# Reading the interface between a minibinder and a DUF371 protein

The target is a DUF371 domain-containing protein from an unclassified Methanosphaera, and the sequence used here may be just one domain of it.

Target sequence: MEYTFFAKGHENVRSLHKSTFEITTDDYLTPRGDCIIGINSNITMKDFPEEIRNALMTDDSKIELLLETDNGSDIITGYGSSDLTLSHPSDMVCRKSSFTCNRTLMIHADKAAIDLDRTLIDDLKKGSDLKVIIRI

Starting design, an 89-residue helical minibinder: MKNIEKLTEEDLIKYYKEFYKKAKKAGLIKDSEEDILDIALDVLSSQNLKKAYEYIGDLRNAFKPFLENTGEKEEFDLLAKASIIYVKR

Predicted complex (target, then binder):
Amino acid sequence: MEYTFFAKGHENVRSLHKSTFEITTDDYLTPRGDCIIGINSNITMKDFPEEIRNALMTDDSKIELLLETDNGSDIITGYGSSDLTLSHPSDMVCRKSSFTCNRTLMIHADKAAIDLDRTLIDDLKKGSDLKVIIRI
Amino acid sequence: MKNIEKLTEEDLIKYYKEFYKKAKKAGLIKDSEEDILDIALDVLSSQNLKKAYEYIGDLRNAFKPFLENTGEKEEFDLLAKASIIYVKR
């Protein structure tokens, strides 16, 4: 099953965070936010279809996140957890760790911001649209 | 902890590691070091103070048994203060 949503890049995208990456509905990005790769998301996690939400909230569900820009792409693999609430009003965080909170979309991700494809990141720095595909 | 106004991200992560090791030795934290350092990085990469305080709350909750059962609350509060000073830069 798949679900697609969109965000935007920003000139301050650095994508250097060692443990996470993040997509947010916030409309701003400072250099401090080095996990944030997409702003102005058109949805929050509360907007995910029920099927997608149920799968993400299941322990050991394998999740793929596909990221696409005009010239770059990446695939991140991680896992769901029954501890996820998918309830934060703005932020969606993929974590290499197993920490869960109301911002967490997936745990045990195989890539954090620093690990993402640099062609993808370079496009986002130019303000490219970011296509996000959750695949379960 | 010296020069609280000038601590780097690397300095603060080392202090969080040291504090975690105390809690782990005491047997008063269930979270892993990786999970604690992940939350600490959330604090230090926060784009605004409201988010930083939210994430400090997550750290405080994780350390709660340690803070309530030892005299280490003052050290945690100092580390939280140092983190906020860092974020304000």

The site combines strands and loops. The target's strands contribute charged residues, including Glu22, Asp91 and Arg95, while its loops supply His17 to Ser19, much of Tyr28 to Ile36, Lys96 to Phe99, and Arg103.

Nothing here is measured: the structures are predictions, and every effect on binding is a computed judgment of the modelled interface. Each design is built on and compared with the best one so far, called the incumbent.

## Aspartate 38 to leucine, tyrosine 86 to lysine

Binder Asp38, on helix 2, forms a salt bridge with target Arg95 and hydrogen bonds with Ser19 and Ser97. Binder Tyr86, on helix 4, hydrogen-bonds through its backbone to target Arg32.

Predicted affinity falls sharply, and the pair is dropped. No reliable bound arrangement emerges. Leucine cannot reproduce aspartate's polar interactions, a plausible cause, though Lys86 may contribute.

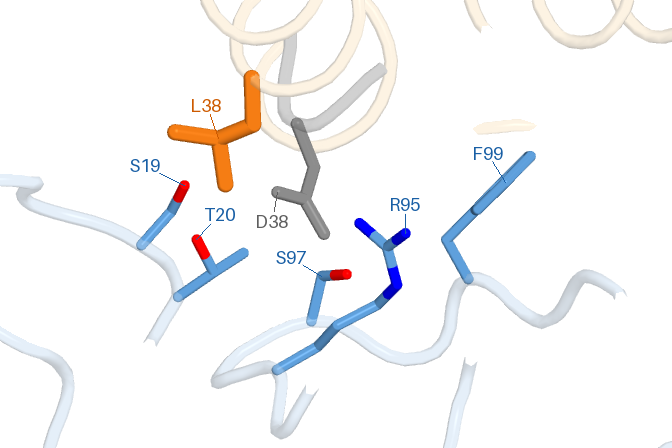
Aspartate 38 to leucine, with the old side chain gray, the new one orange, and target residues including Ser19, Arg95 and Ser97 blue. Only one of the repeated predictions is pictured each time, with dashes for its possible hydrogen bonds; a bond that most other predictions lack is treated as absent in the text.

## Glutamine 47 to methionine, arginine 89 to leucine

Gln47, in a binder loop, rests against target Tyr28, Leu29, Gly33 and Ile36 and hydrogen-bonds to Thr30. The binder's terminal Arg89 only grazes target Arg32.

The design is predicted to bind about as well, so the incumbent stays. Met47 keeps the packing without the hydrogen bonds, and Leu89 remains peripheral. Filling the space at 47 may matter more than bonding to Thr30.

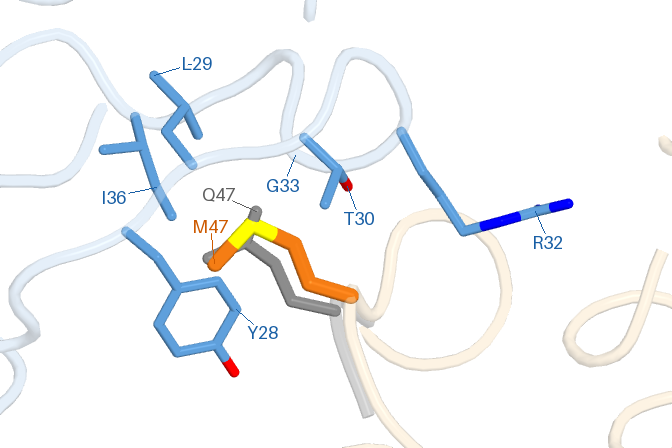
Glutamine 47 to methionine, among target Tyr28, Leu29, Thr30 and Ile36.

## Serine 46 to aspartate

Binder Ser46 lies in a loop and makes only glancing contact with target Arg32.

This is a much poorer predicted binder and is set aside. Asp46 gains no salt bridge with Arg32. Among other shifts, binder Gln47 loses contacts with target Thr30 and Gly33, and binder Asp42 loses its bridge to target Arg103. The replacement may disturb how the loop sits.

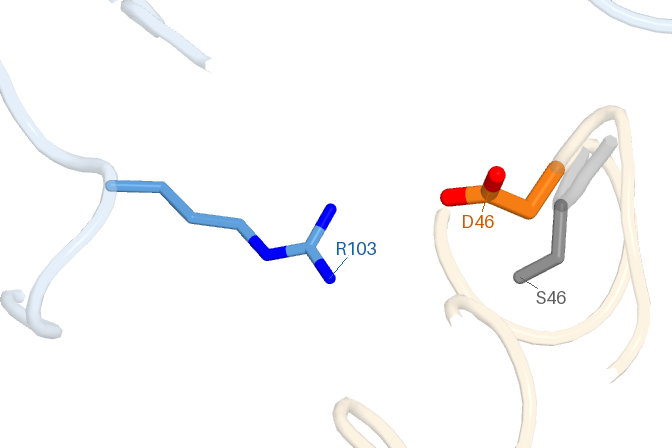
Serine 46 to aspartate, shown with target Arg103.

## Aspartate 38 to tyrosine, isoleucine 39 to arginine

On the binder's helix 2, Asp38 engages target Ser19, Arg95 and Ser97, while Ile39 lies against target Phe99.

The design is predicted to bind far more weakly, and neither replacement is kept. Its placement is too uncertain for contacts to be read. Removing an acid while adding bulk and positive charge near target Arg95 is probably unfavorable, but the replacements cannot be judged separately.

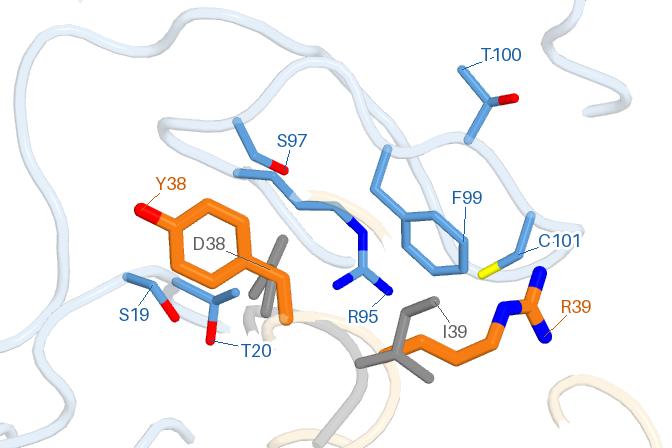
Aspartate 38 to tyrosine and isoleucine 39 to arginine, near target Arg95, Ser97 and Phe99.

## Aspartate 38 to glutamate, tyrosine 55 to alanine

Binder Asp38 pairs with target Arg95. Tyr55, on the binder's helix 3, leans on target Arg103 and hydrogen-bonds to it.

Predicted affinity falls, leaving the incumbent in place. Glu38 preserves the salt bridge and the bonds to target Ser19 and Ser97. Ala55, however, hardly reaches Arg103, which also loses its bridge to binder Asp42. The cost could come from those losses or from accommodating a longer acid.

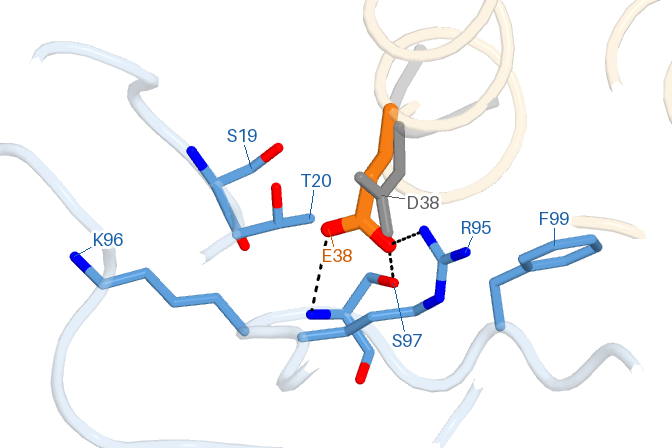
Aspartate 38 to glutamate, beside target Ser19, Arg95 and Ser97.

## Arginine 89 to glycine

Arg89, the binder's last residue, brushes target Arg32.

Predicted affinity is essentially unchanged, and arginine stays. Gly89 is just as marginal a contact, suggesting that the side chain here contributes little.

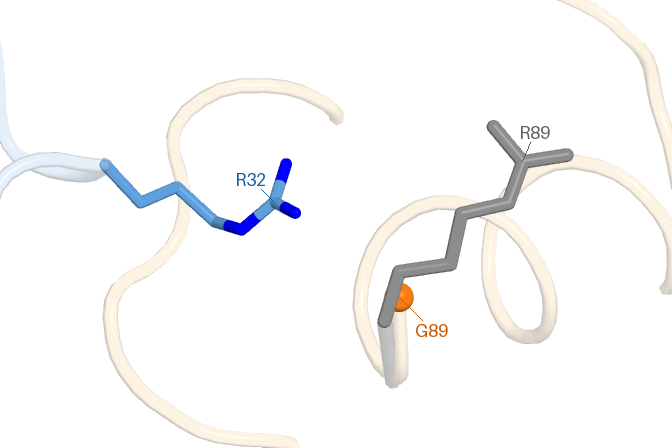
Arginine 89 to glycine, near target Arg32.

## Aspartate 31 to leucine

Asp31 sits in the binder loop before helix 2 and has no consistent contact with the target.

The design is predicted to bind more tightly and becomes the incumbent. Leu31 settles against target Phe99, which binder Ile39 also touches. A nonpolar side chain probably helps cover this aromatic ring in a way a carboxylate cannot.

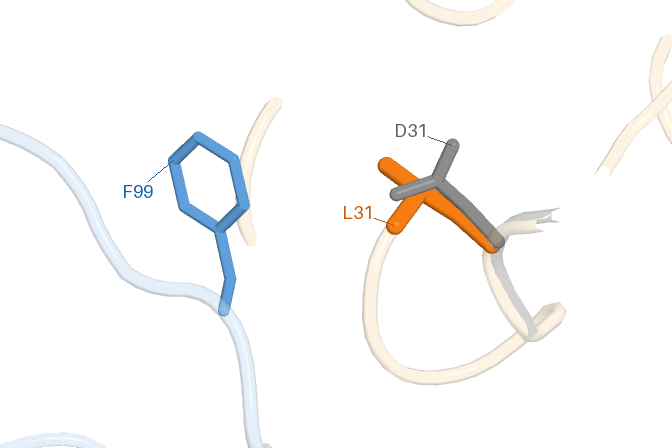
Aspartate 31 to leucine, with target Phe99.

## Glutamate 34 to lysine

Binder Glu34, on helix 2, rests against target Ser97.

Predicted affinity falls steeply, so glutamate is retained. Lys34 still touches Ser97 and now also meets target Lys96. Repulsion between the lysines is a likely explanation, a reminder that a residue's charge can matter even without a salt bridge.

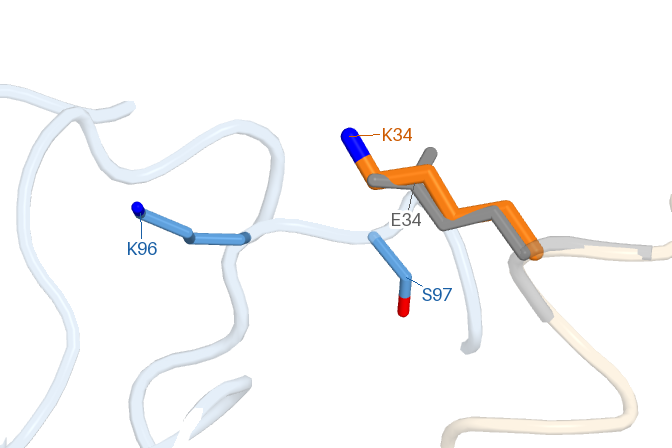
Glutamate 34 to lysine, beside target Lys96 and Ser97.

## Leucine 41 to glutamine, aspartate 42 to asparagine

Farther along the binder's helix 2, Leu41 lies against target His17 and Asp42 forms a salt bridge with target Arg95.

This is a better predicted binder, and both replacements join Leu31 in the incumbent. Gln41 hydrogen-bonds to target Ser19, while Asn42 makes only light contacts. Binder Asp38 gives up its own bond to Ser19 but now packs against Ser19 and Arg95. The rearranged polar network may outweigh the lost bridge, although neither replacement can be credited alone.

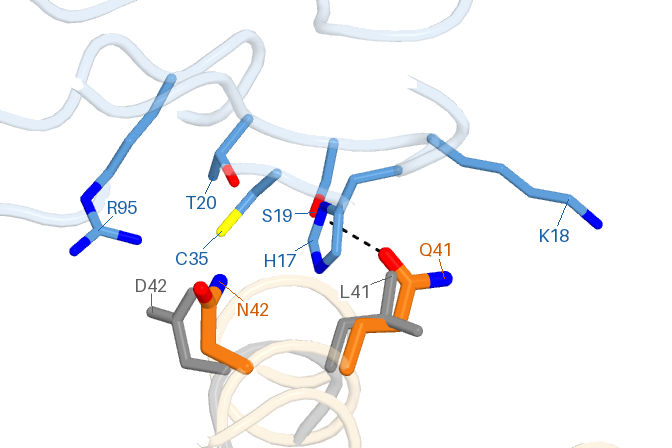
Leucine 41 to glutamine and aspartate 42 to asparagine, near target His17, Ser19 and Arg95.

## Serine 46 to threonine

The binder's loop residue Ser46 still only skims target Arg32.

With threonine the design is predicted to bind worse, and serine stays. Thr46 scarcely meets the target, but binder Gln47 again loses contacts with target Thr30 and Gly33, and binder Val87 loses a backbone bond to Arg32. Since a neutral replacement also costs something, size or loop conformation seems a better explanation than charge alone.

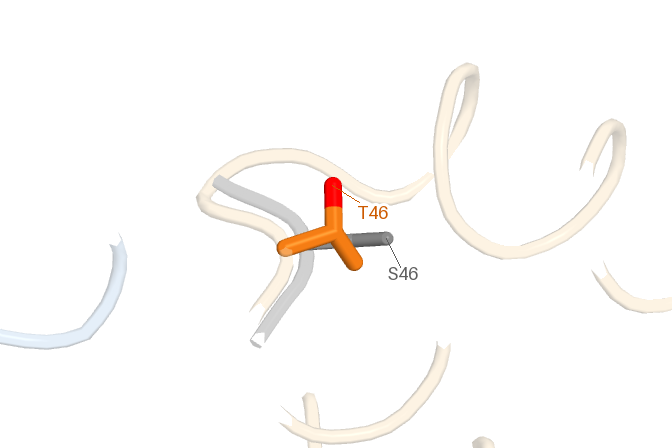
Serine 46 to threonine, with no target residue near enough to draw.

## Aspartate 35 to tyrosine, isoleucine 39 to leucine

Binder Asp35, on helix 2, hydrogen-bonds to the backbone of target Ser98 and Phe99 and to the Ser98 side chain. Both it and binder Ile39 lie against Phe99.

The design is predicted to bind far worse and is discarded. Tyr35 and Leu39 both touch Phe99, but the hydrogen bonds from position 35 vanish. A compact carboxylate suits backbone NH groups, so its loss is the likelier cause, though leucine's effect is not isolated.

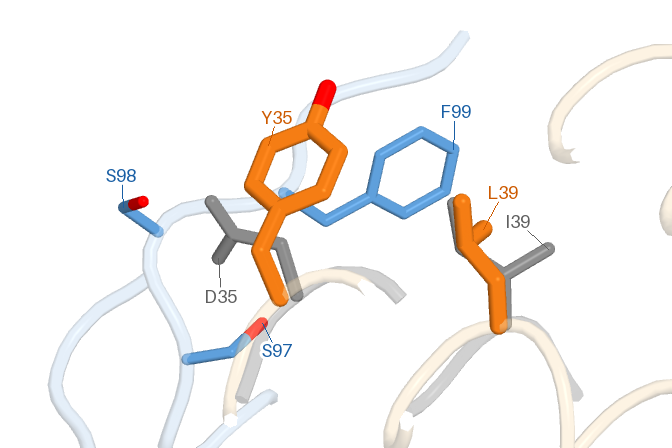
Aspartate 35 to tyrosine and isoleucine 39 to leucine, with target Ser97, Ser98 and Phe99.

## Arginine 89 to glutamate

At the binder's tail, Arg89 lies just within reach of target Arg32.

Predicted affinity holds about level, and the incumbent stands. Despite their opposite charges, Glu89 forms no salt bridge with Arg32. The chain end may be too mobile or exposed to benefit.

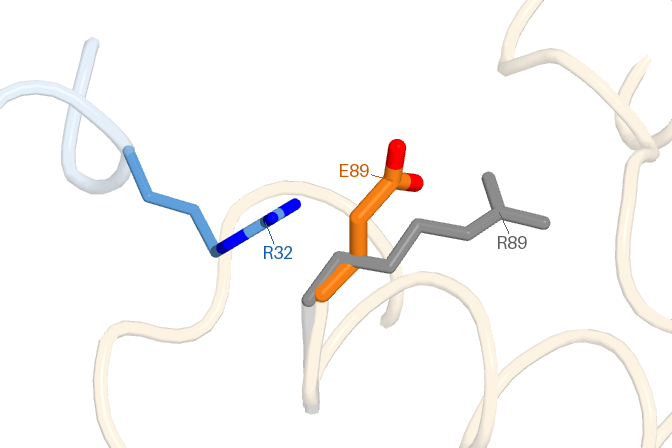
Arginine 89 to glutamate, near target Arg32.

## Aspartate 38 to asparagine

In the incumbent, binder Asp38 bridges to target Arg95, hydrogen-bonds to Ser97 and touches Ser19.

A large fall in predicted affinity rules out the replacement. Asn38 bonds to Ser19 but loses both Arg95 and Ser97. Because asparagine is nearly the same size and is the only replacement, this is the clearest evidence that the charged carboxylate matters here.

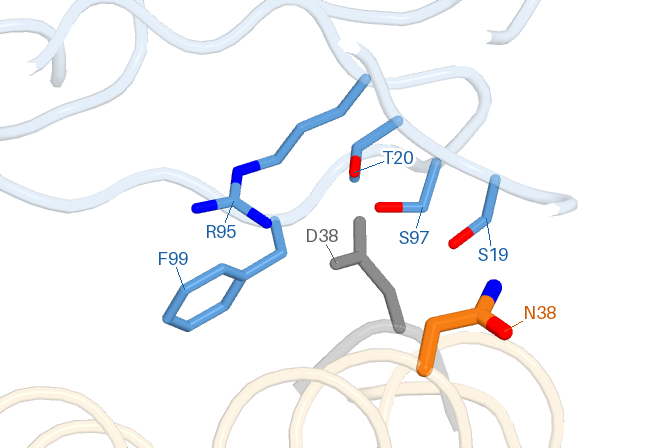
Aspartate 38 to asparagine, among target Ser19, Arg95 and Ser97.

## Leucine 31 to tyrosine

Leu31 reaches from its binder loop to target Phe99.

The design is predicted to bind more weakly, so leucine remains. Tyr31 also lies against Phe99, and hydrogen bonds even appear elsewhere, so the contacts do not explain the decline. A smaller, wholly nonpolar side chain may simply fit better.

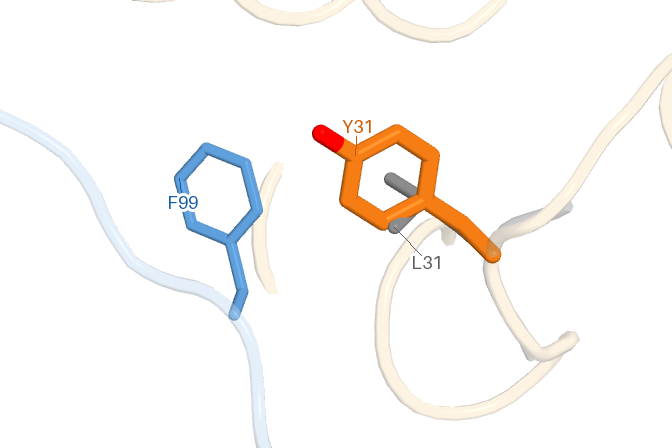
Leucine 31 to tyrosine, with target Phe99.

## Aspartate 35 to threonine, serine 45 to tyrosine

Binder Asp35 hydrogen-bonds to target Ser98 and Phe99. Ser45, at the end of the same helix, lightly touches target His17 and the stretch from Arg32 to Cys35.

The result is a far poorer predicted binder and is not carried forward. Thr35 touches Phe99 without the hydrogen bonds, and Tyr45 presses against target His17 and Asp34. Binder Gln41 and Gln47 lose bonds to target Ser19 and Thr30, respectively. The missing carboxylate, the added bulk or both could be responsible.

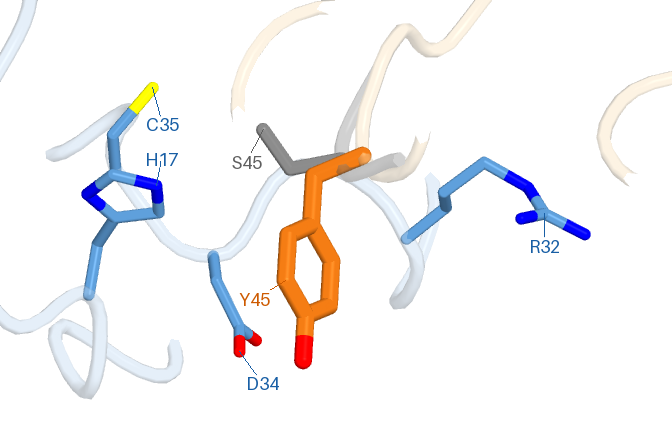
Serine 45 to tyrosine, near target His17, Arg32, Asp34 and Cys35.

## Isoleucine 39 to lysine, glutamine 41 to asparagine

On the binder's helix 2, Ile39 contacts target Phe99 and Gln41 hydrogen-bonds to target Ser19.

Predicted affinity falls a long way, and the incumbent is kept. The modelled complex is too uncertain to interpret. Lysine would bring charge to a nonpolar contact, and asparagine may be too short to reach Ser19, but both explanations are conjecture.

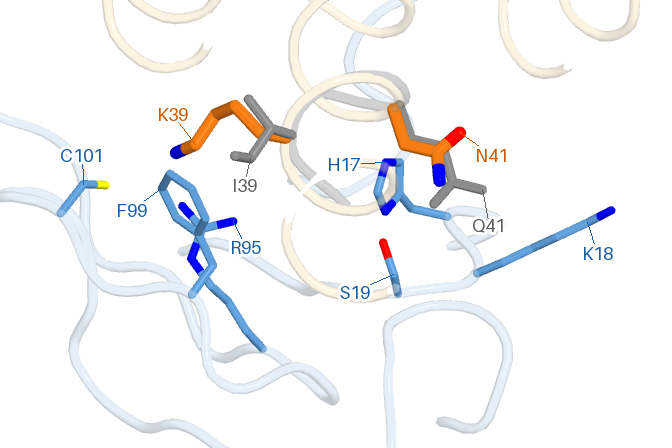
Isoleucine 39 to lysine and glutamine 41 to asparagine, with target His17, Ser19, Arg95 and Phe99.

## Asparagine 69 to lysine

Binder Asn69, on helix 3, makes no lasting contact with the target.

Predicted affinity rises, making this the new incumbent. Lys69 does not engage the target either. Binder Lys51 switches its salt bridging from target Asp26 and Asp91 to Glu22, but the Glu22 pairing also appears in poorer designs. The contacts leave the gain unexplained.

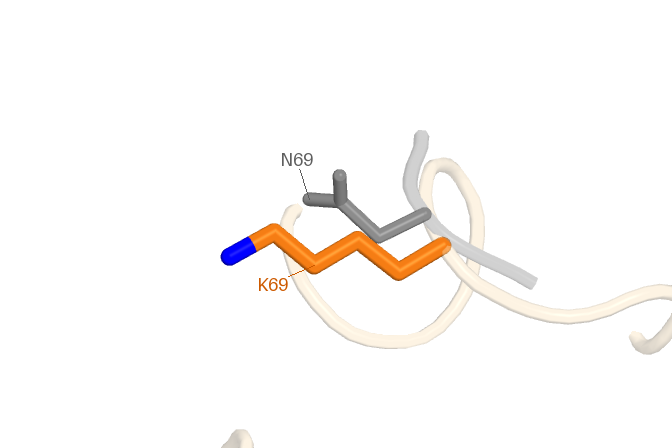
Asparagine 69 to lysine, with no target residue close enough to show.

## The final design

The design carrying Lys69 is the best overall and is predicted to bind far better than the start. Its replacements are aspartate 31 to leucine, leucine 41 to glutamine, aspartate 42 to asparagine and asparagine 69 to lysine.

Final sequence: MKNIEKLTEEDLIKYYKEFYKKAKKAGLIKLSEEDILDIAQNVLSSQNLKKAYEYIGDLRNAFKPFLEKTGEKEEFDLLAKASIIYVKR

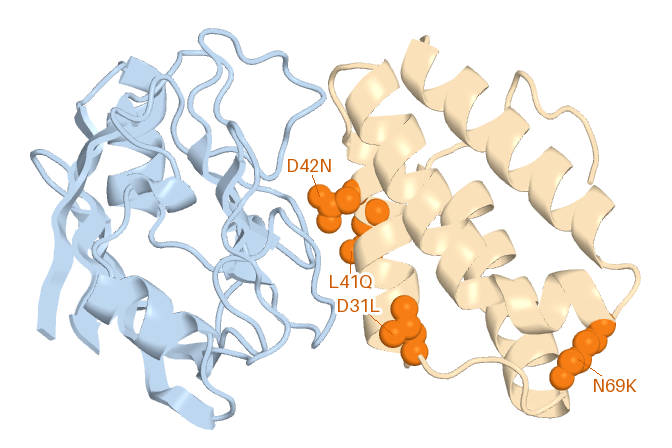
The final complex, with the target pale blue, the binder pale orange and side chains that differ from the start as orange spheres.

## What this target wants from a binder

The predictions favor an acidic patch on the binder's helix 2, facing target Arg95 to Phe99. Binder Asp38 pairs with Arg95, and binder Glu34 is much preferred to lysine near Lys96. Binder Asp35 bonds to the backbone of that target loop, though its importance is inferred only from paired replacements.

Around target Phe99, the predictions favor aliphatic side chains such as binder Ile39 and Leu31, although the Leu31 contact is not evident in the final model. Neutral amides at binder positions 41 and 42 are favored as a pair, and lysine at 69 helps for reasons that remain unclear. Binder Tyr55 appears worth keeping against target Arg103. Binder position 47 seems to accept either glutamine or methionine against the target's Tyr28 loop, and position 89 tolerates every replacement tried.

The predictions argue against removing the carboxylates at binder positions 35 and 38, placing positive charge at 34 or possibly 39, putting tyrosine at 31, and enlarging Ser46, which is sensitive even though it hardly meets the target.